Engineer: The target is an AraC family transcriptional regulator from Bacteroidota, possibly a single domain of it: MYLHTLISREISSFKSIIEMNTYSNLKLEEIAFLCNMSLSTFKRRFISEYNEAPGKWLKNKRLQRAKKMLESGNLKPSDIYLEMGYNNLSNFSTAFKKKFGVSPKNVF

The starting binder is a nanobody, numbered sequentially along its chain: QVQLQESGGGLVQAGGSLRLSCAVSGISVSDLYLYWYRQAPGKQRELVAIITIEDLINYADSAKGRFTISRDNTKNTVYLQMDNLKPEDTAVYYCNASNLKSRYWGQGTQVTVSS

This is the structural model for those sequences.
């Protein structure tokens, strides 16, 4: 009983820290630091829990959020690409189109 | 314009204490992820302490139990209280902050711990 509770709390803490920082400007090593892990241990644990490398997972989550923000009609790609972690609009547009099949300026 | 300015460094005997301050202008510390990094001569810069927007705090193993990061929203300042200082804590300490748009660095303050 208590062992299952302790394991559940640890898993929740790890996933909770990741969820709280999915859209933050933290580097992977800083998220790992919050989890009390080296970057290499964090990457192994992340792949074990999520079946995907953390860099790719974060990229996909940020693109999904960007799509939702653009679908609202209140924002343009130029308003959001920095918050999604891209250094320039061209890189954002390329990644977005690769994932969704349409340019971010052409969403809905 | 966002600026970070560290102060409070200096020379201290082993076992002593220092409080580093980082005054932030141009943005509220409550809207930032806040960090202290340090770099000793000939070594890579390392993360020492973090406080998130949600007040989640963690430290490097070398700092746990001796260092305390905090922020004061009314003074718009972040602190690093360093107790029981050791010669291996000698380094330039950097205040660092980030949000969704950017990452900001201070100029650094020297901490020297003599035996």
């Amino acid at each position: 009983m208590y062992l299952h509770t302790l394991i559940s709390r640890e898993i929740s803490s790890f996933k909770s820290i990741i969820e709280m920082n999915t859209y933050s400007n933290l580097k992977l090593e800083e998220i790992a630091f919050l989890c009390n892990m080296s970057l290499s241990t964090f990457k192994r644990r992340f792949i074990s829990e999520y079946n995907e490398a953390p860099g790719k997972w974060l990229k996909n989550k940020r693109l999904q959020r960007a799509k939702k923000m653009l679908e609202s009609g209140n924002l343009k790609p130029s308003d959001i690409y920095l918050e999604m972690g891209y250094n320039n609009l061209s890189n954002f547009s390329t990644a977005f189109k690769k994932k969704f099949g349409v340019s971010p300026k052409n969403v809905f | 314009q966002v600026q970070l300015q560290e102060s409070g460094g200096g020379l201290v005997q082993a076992g002593g204490s220092l409080r580093l301050s980082c005054a932030v202008s141009g943005i509220s510390v409550s809207d930032l992820y806040l960090y202290w990094y340090r770099q000793a001569p000939g070594k890579q810069r390392e993360l020492v302490a973090i406080i998130t927007i949600e007040d989640l705090i963690n430290y490097a193993d070398s700092a746990k139990g001796r260092f305390t990061i905090s922020r004061d929203n009314t003074k718009n300042t972040v602190y690093l209280q360093m107790d029981n200082l050791k010669p291996e804590d000698t380094a330039v300490y950097y205040c660092n902050a980030s949000n969704l748009k950017s990452r900001y660095w201070g100029q650094g303050t020297q901490v020297t711990v003599s035996s």

Analyst: Every structure and effect on binding here comes from computation, not from experiment.

Engineer: Is S98→A, in the binder's CDR3, predicted to disrupt association with the target?

Analyst: Yes, modelled association is disrupted. S98 only grazes target N25 and L26, and the alanine variant has no reliable placement. The hydroxyl may matter, though such light contacts don't explain the loss. The starting design remains the reference, our best so far.

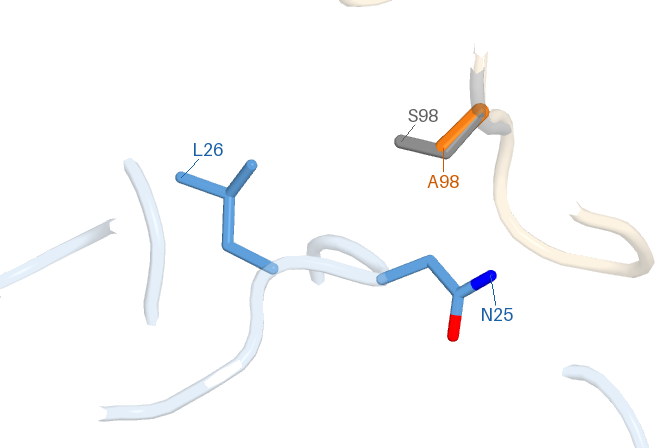
S98→A laid onto the earlier pose near target N25 and L26, with the old side chain gray, the new one orange and target residues blue. These views use one predicted model apiece and draw its polar contacts as dashes; the text counts only contacts that most of the models share.

Engineer: Is predicted binding gained or reduced with S98→R?

Analyst: Neither; it's about the same. Arginine reaches toward target S24 and E30 as well as N25 and L26, but all only lightly. The binder's hydrogen bond to target E30 passes from Y37 to Y35. A long polar side chain seems tolerated without adding much, so we keep serine.

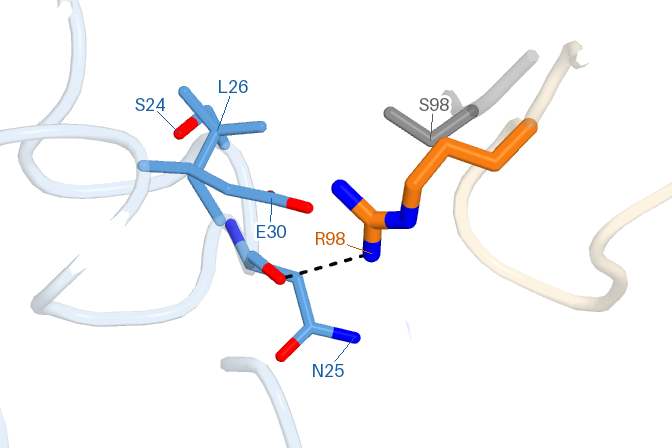
S98→R with target S24, N25, L26 and E30.

Engineer: True or false: T52→Y, in CDR2, would boost predicted affinity.

Analyst: False; predicted affinity falls sharply. The compact threonine rests against target L34, whereas with tyrosine no dependable complex emerges. The ring is probably too bulky for that spot. T52 stays.

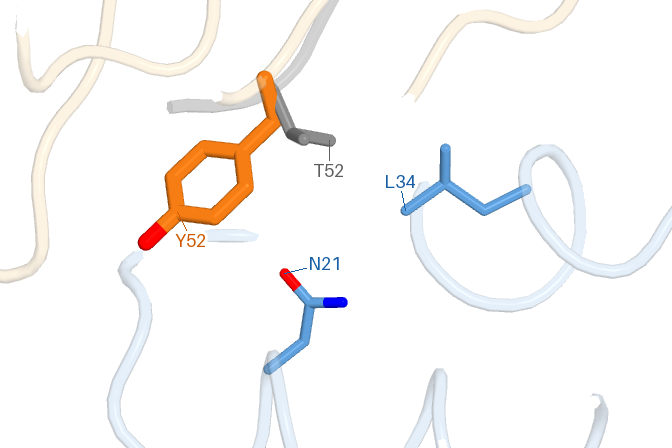
T52→Y laid onto the earlier pose, with target N21 and L34.

Engineer: Does the Y33→V variant, altered in CDR1, hold the target more tightly?

Analyst: Seemingly yes; its modelled grip tightens. Tyrosine lies against target S24 and L26, while valine keeps just L26, a natural partner for a small hydrocarbon side chain. Binder L56 gains contact with target M20, and Y35 takes over the hydrogen bond to target E30 from Y37. That handover also accompanies S98→R, so it is unlikely to be the whole explanation. Less bulk may let the surfaces settle together. This becomes the reference.

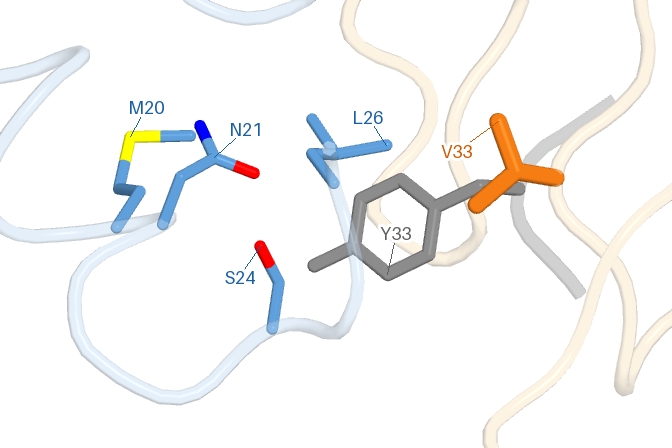
Y33→V with target M20, N21, S24 and L26.

Engineer: Would you expect V33→P, together with Y59→N in CDR2, to loosen the hold?

Analyst: Yes, the predicted hold loosens greatly. In the reference, V33 meets target L26 and Y59 skims target F33 and N36; the variant can't be positioned with confidence. Proline removes a backbone hydrogen-bond donor and may distort the binder, but the two effects can't be separated. Neither substitution is kept.

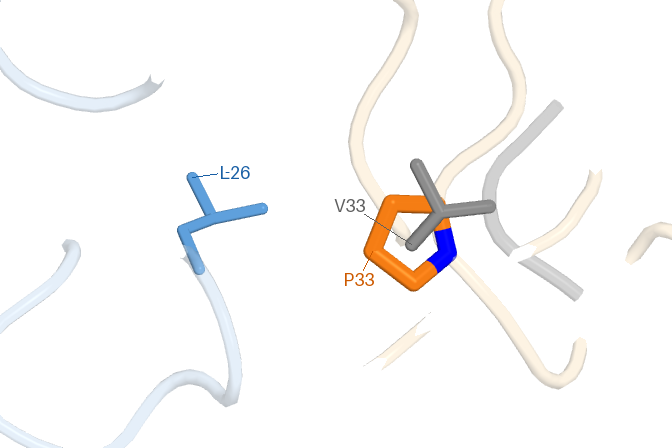
V33→P with target L26.

Engineer: Classify the predicted effect of Y59→K alone on binding: increased, decreased or unchanged.

Analyst: Decreased, in the model. Lysine retains the faint contact with target F33 but not N36, and binder L56 shifts from target M20 to I17. The tyrosine ring may help support CDR2, although these small changes leave the cause uncertain. Y59 stays.

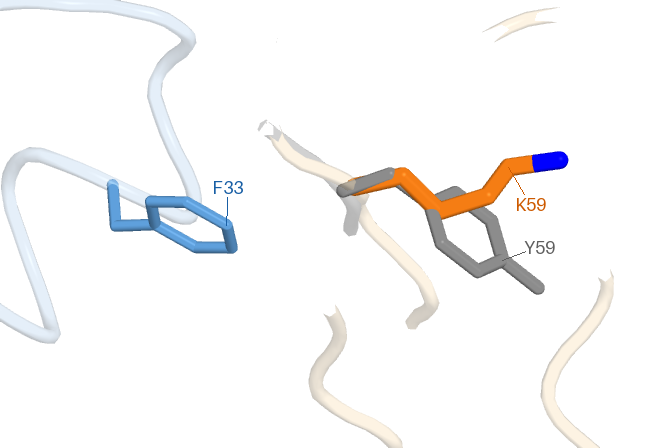
Y59→K with target F33.

Engineer: Does E54→Q, also in CDR2, disrupt association in the model?

Analyst: No, predicted association is essentially unaffected. Neither side chain makes a persistent contact with the target here, which may be why removing the negative charge matters so little. The reference keeps E54.

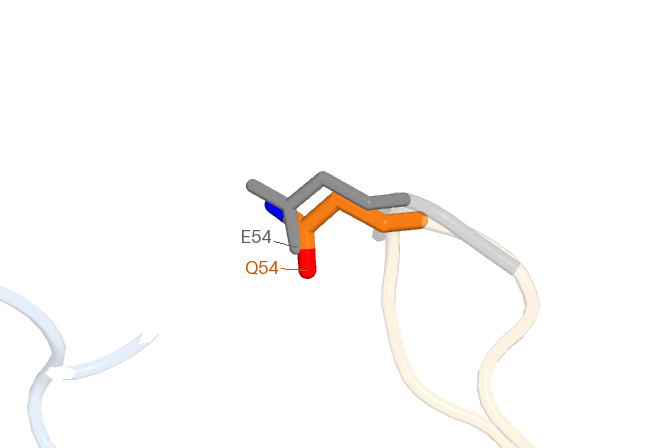
E54→Q, with no target residue close enough to be drawn.

Engineer: Is computed binding gained or reduced with N58→G in CDR2 plus K101→R in CDR3?

Analyst: Gained, by prediction. N58 lies against target F33 and L34 and hydrogen-bonds to their backbone and to target N36; glycine gives that up and merely brushes F33 and L34. Meanwhile R101 settles against target L82, which lysine hardly reaches. Glycine may relieve crowding, or arginine's broad end may add useful contact, but neither can be credited alone. Both enter the reference, showing that a design can shed hydrogen bonds and still fare better.

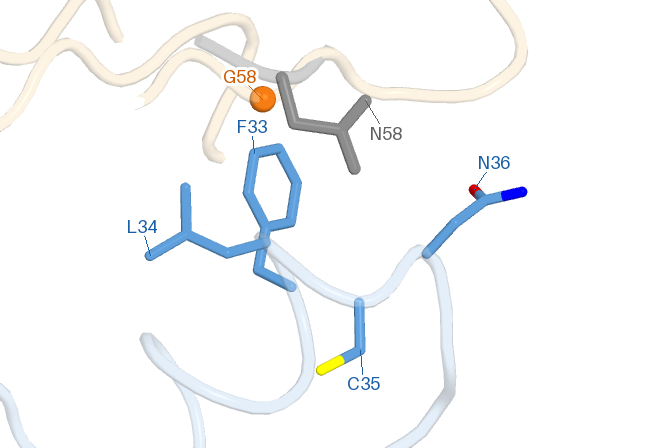
N58→G with target F33, L34, C35 and N36.

Engineer: True or false: Y35→N in CDR1, combined with T52→V, would raise predicted affinity.

Analyst: False; computed affinity drops steeply. Y35 both leans on and hydrogen-bonds to target E30, which the shorter asparagine scarcely reaches. Valine preserves threonine's contact with target L34, while binder L100 and R101 both lose target L82. The contacts cast suspicion on position 35, but this step doesn't isolate it. Both are discarded.

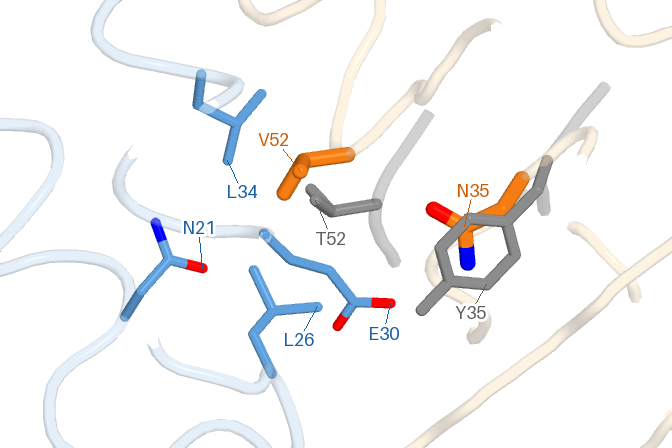
T52→V and Y35→N with target N21, L26, E30 and L34.

Engineer: Does the Y35→W variant hold on more tightly?

Analyst: Seemingly not; its predicted grip is far looser, and its placement is unreliable. Tryptophan is aromatic and can donate a hydrogen bond, but it is wider and its donor points differently. It probably can't reproduce tyrosine's fit against target E30. Y35 stays.

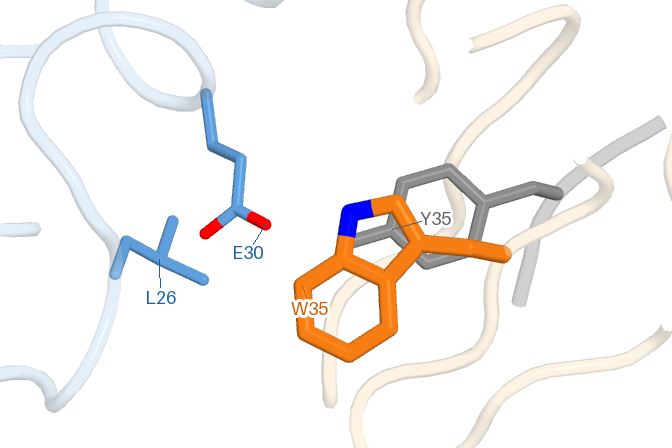
Y35→W with target L26 and E30.

Engineer: Would you expect G58→L to loosen the hold?

Analyst: Yes, it loosens markedly in the model. Glycine sits lightly beside target F33 and L34, and with leucine no trustworthy arrangement appears. Those hydrophobic neighbours might seem to suit leucine, but there may be too little room for it, even though the smaller, polar asparagine is accommodated earlier. We keep G58.

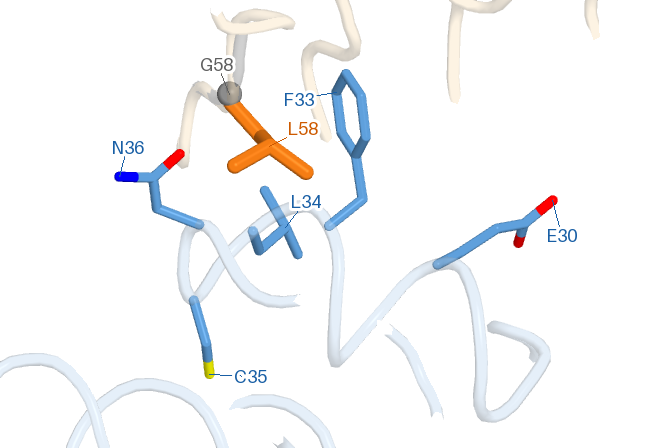
G58→L laid onto the earlier pose, with target E30, F33, L34, C35 and N36.

Engineer: Classify the predicted effect of Y35→L on binding.

Analyst: Computed binding is decreased. Leucine still touches target E30 but has no hydroxyl to offer its carboxylate. Binder Y37 supplies a hydrogen bond instead, while L56 loses target M20 and L100 loses target N25 and L82. This suggests that tyrosine's shape and hydroxyl together help seat the wider interface. The reference stands.

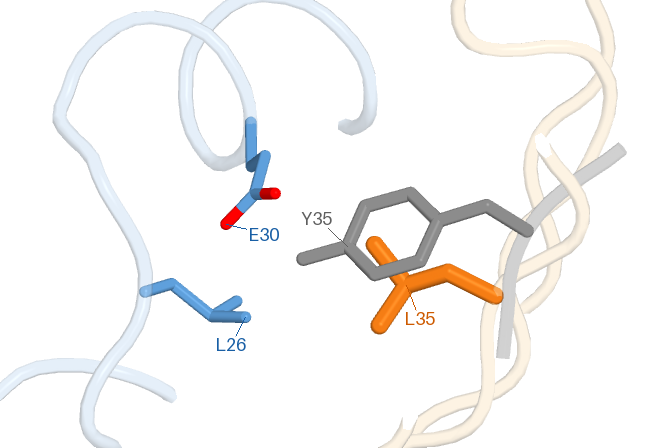
Y35→L with target L26 and E30.

Engineer: Is V33→Y, restoring the starting residue in the present reference, predicted to disrupt association?

Analyst: Yes, modelled association is disrupted. Tyrosine regains target S24 alongside L26, but binder Y35 loses its hydrogen bond to target E30 and L56 loses target L34. The larger ring seems to gain local contact at its neighbours' expense. Valine is preferred in both backgrounds and stays.

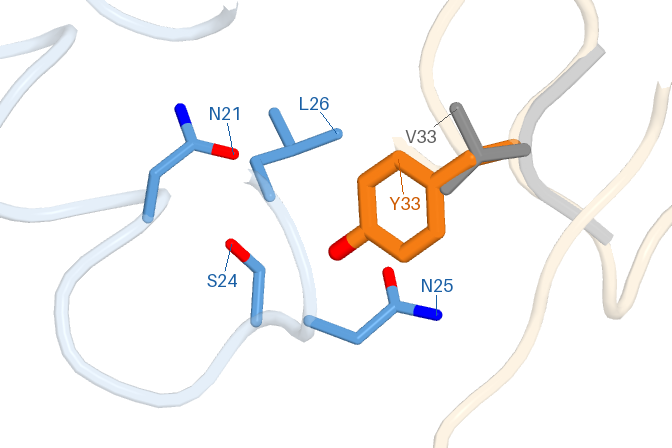
V33→Y with target N21, S24, N25 and L26.

Engineer: Is predicted binding gained or reduced with L100→F, in CDR3?

Analyst: Gained, in the model. Leucine contacts target N25, L82 and E83. Phenylalanine keeps N25 and E83 and adds S24, while both it and binder R101 lose their close contact with L82. The flat ring may lie better along the target loop carrying S24 and N25. This is the new reference.

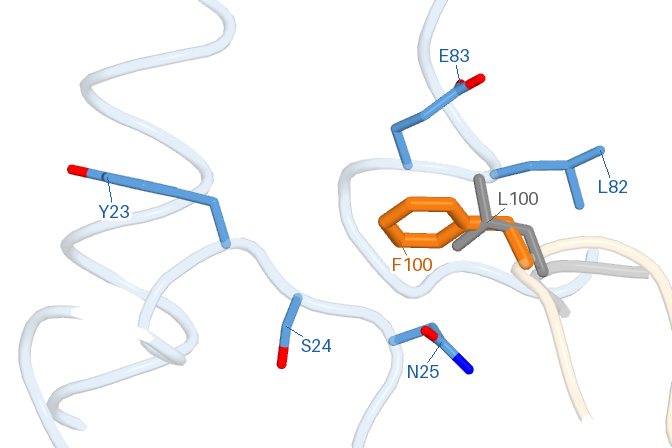
L100→F with target Y23, S24, N25, L82 and E83.

Engineer: True or false: Y35→I with S98→V would boost predicted affinity.

Analyst: False; predicted affinity goes down. In this reference, Y35 hydrogen-bonds to target E30 and S98 to target N25. The replacements lack hydroxyls, so I35 simply rests against E30, and V98 against N25 and L26. Binder Y37 picks up the bond to E30, but F100 loses target S24 and N25. Nonpolar contact seems a poor exchange here, though the blame can't be divided. Neither is kept.

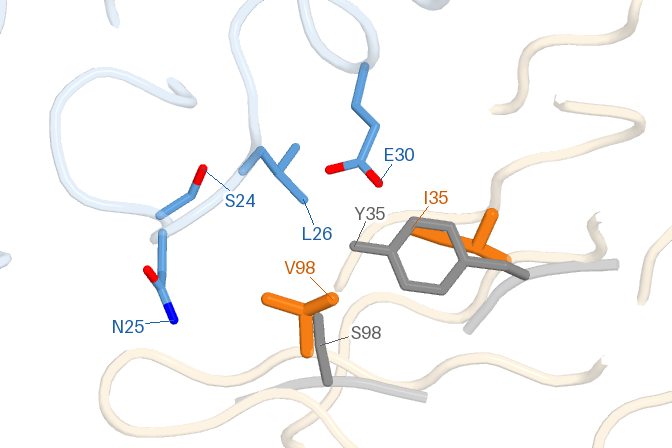
S98→V and Y35→I with target S24, N25, L26 and E30.

Engineer: Does the G58→F variant grip the target more tightly?

Analyst: Seemingly not; the computed grip is much weaker. Glycine's light touch on target F33 and L34 gives way to a complex with no well-defined arrangement. Stacking against F33 is chemically conceivable, but, as with leucine, bulk is the likely obstacle. G58 remains.

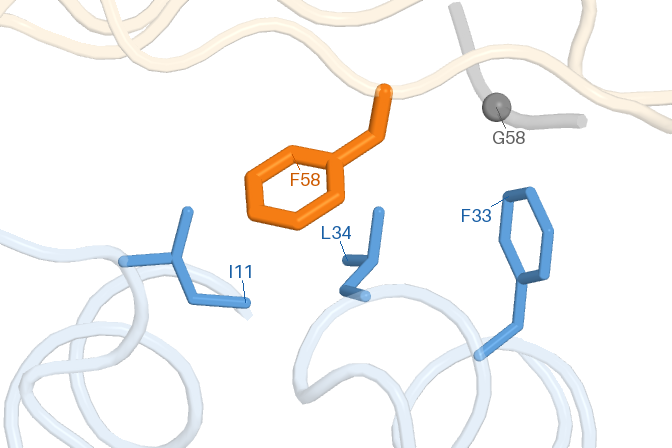
G58→F with target I11, F33 and L34.

Engineer: Would you expect N99→L, in CDR3, to loosen the hold?

Analyst: Yes, the predicted hold loosens substantially. Asparagine only skims target N25, and leucine makes no lasting contact. Binder S98 loses its hydrogen bond to N25 and F100 loses target S24, while R101 finds target G85. N99 may therefore shape the loop so that its neighbours can engage. It stays.

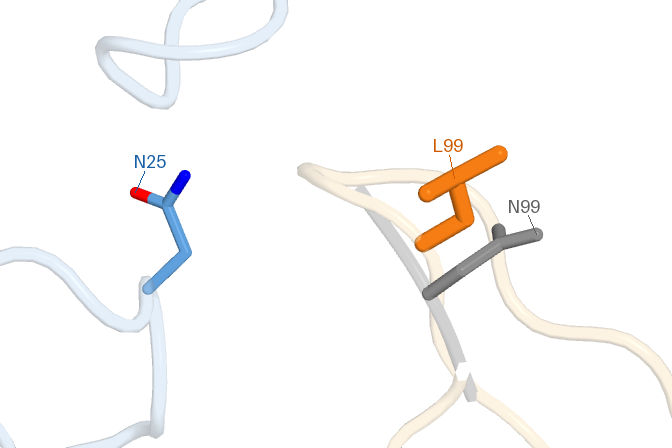
N99→L with target N25.

Engineer: Classify the predicted effect of V33→W on binding.

Analyst: Greatly decreased, by prediction. Tryptophan spreads over target S24, N25 and L26, where valine meets only L26. Other contacts appear too, including binder I50 with target E30, but binder T52 loses target L34. As with tyrosine, a large ring may push the surfaces out of their preferred fit, so extra contact need not help. V33 stays.

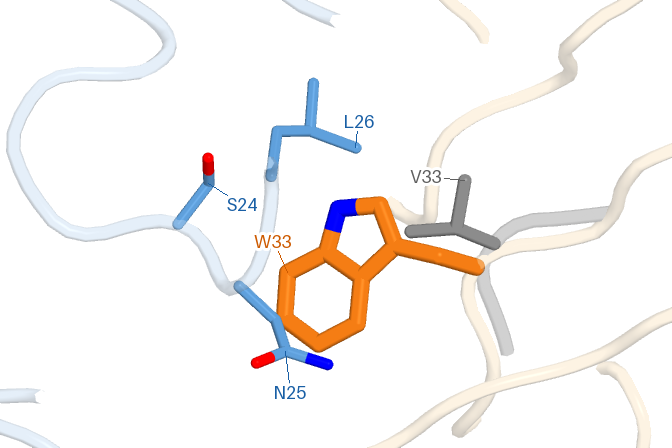
V33→W with target S24, N25 and L26.

Engineer: Which design is best overall?

Analyst: The one carrying Y33→V, N58→G, L100→F and K101→R. It has a confidently modelled interface and is predicted to bind far better than the start: QVQLQESGGGLVQAGGSLRLSCAVSGISVSDLVLYWYRQAPGKQRELVAIITIEDLIGYADSAKGRFTISRDNTKNTVYLQMDNLKPEDTAVYYCNASNFRSRYWGQGTQVTVSS

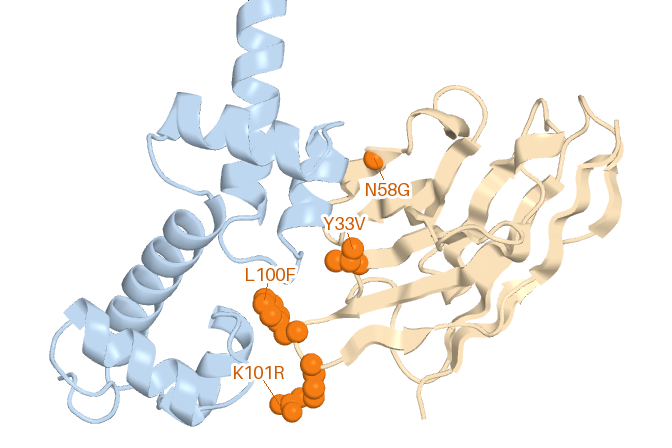
The whole final complex, with the target pale blue, the binder pale orange and side chains that differ from the start as orange spheres.

Engineer: What does this target want from a binder?

Analyst: The predictions favor a close-fitting, largely hydrophobic surface over the target's helical M20, F33 and L34. Binder L47, I50 and A60 meet F33; I50, T52 and L56 meet L34; and L56 and E54 reach M20, though E54's contact comes and goes. Small side chains are favored nearby: valine at 33 against target L26, threonine at 52, and glycine at 58, whose benefit is seen only together with R101.

They also favor well-placed polar partners. Target E30 takes a hydrogen bond from binder Y35, which no tested replacement matches, and a salt bridge from R103, although that arginine also sits near the like-charged target K27. Binder K64 hydrogen-bonds to target N36, and S98 to target N25. An aromatic F100 covers target S24, N25 and E83, and N99 and Y59 are worth keeping despite little direct contact.

The predictions argue against large rings at binder positions 33 and 52, bulky hydrophobic residues at 58, leucine at 99, and giving up the hydroxyls at 35 and 98 for nonpolar side chains.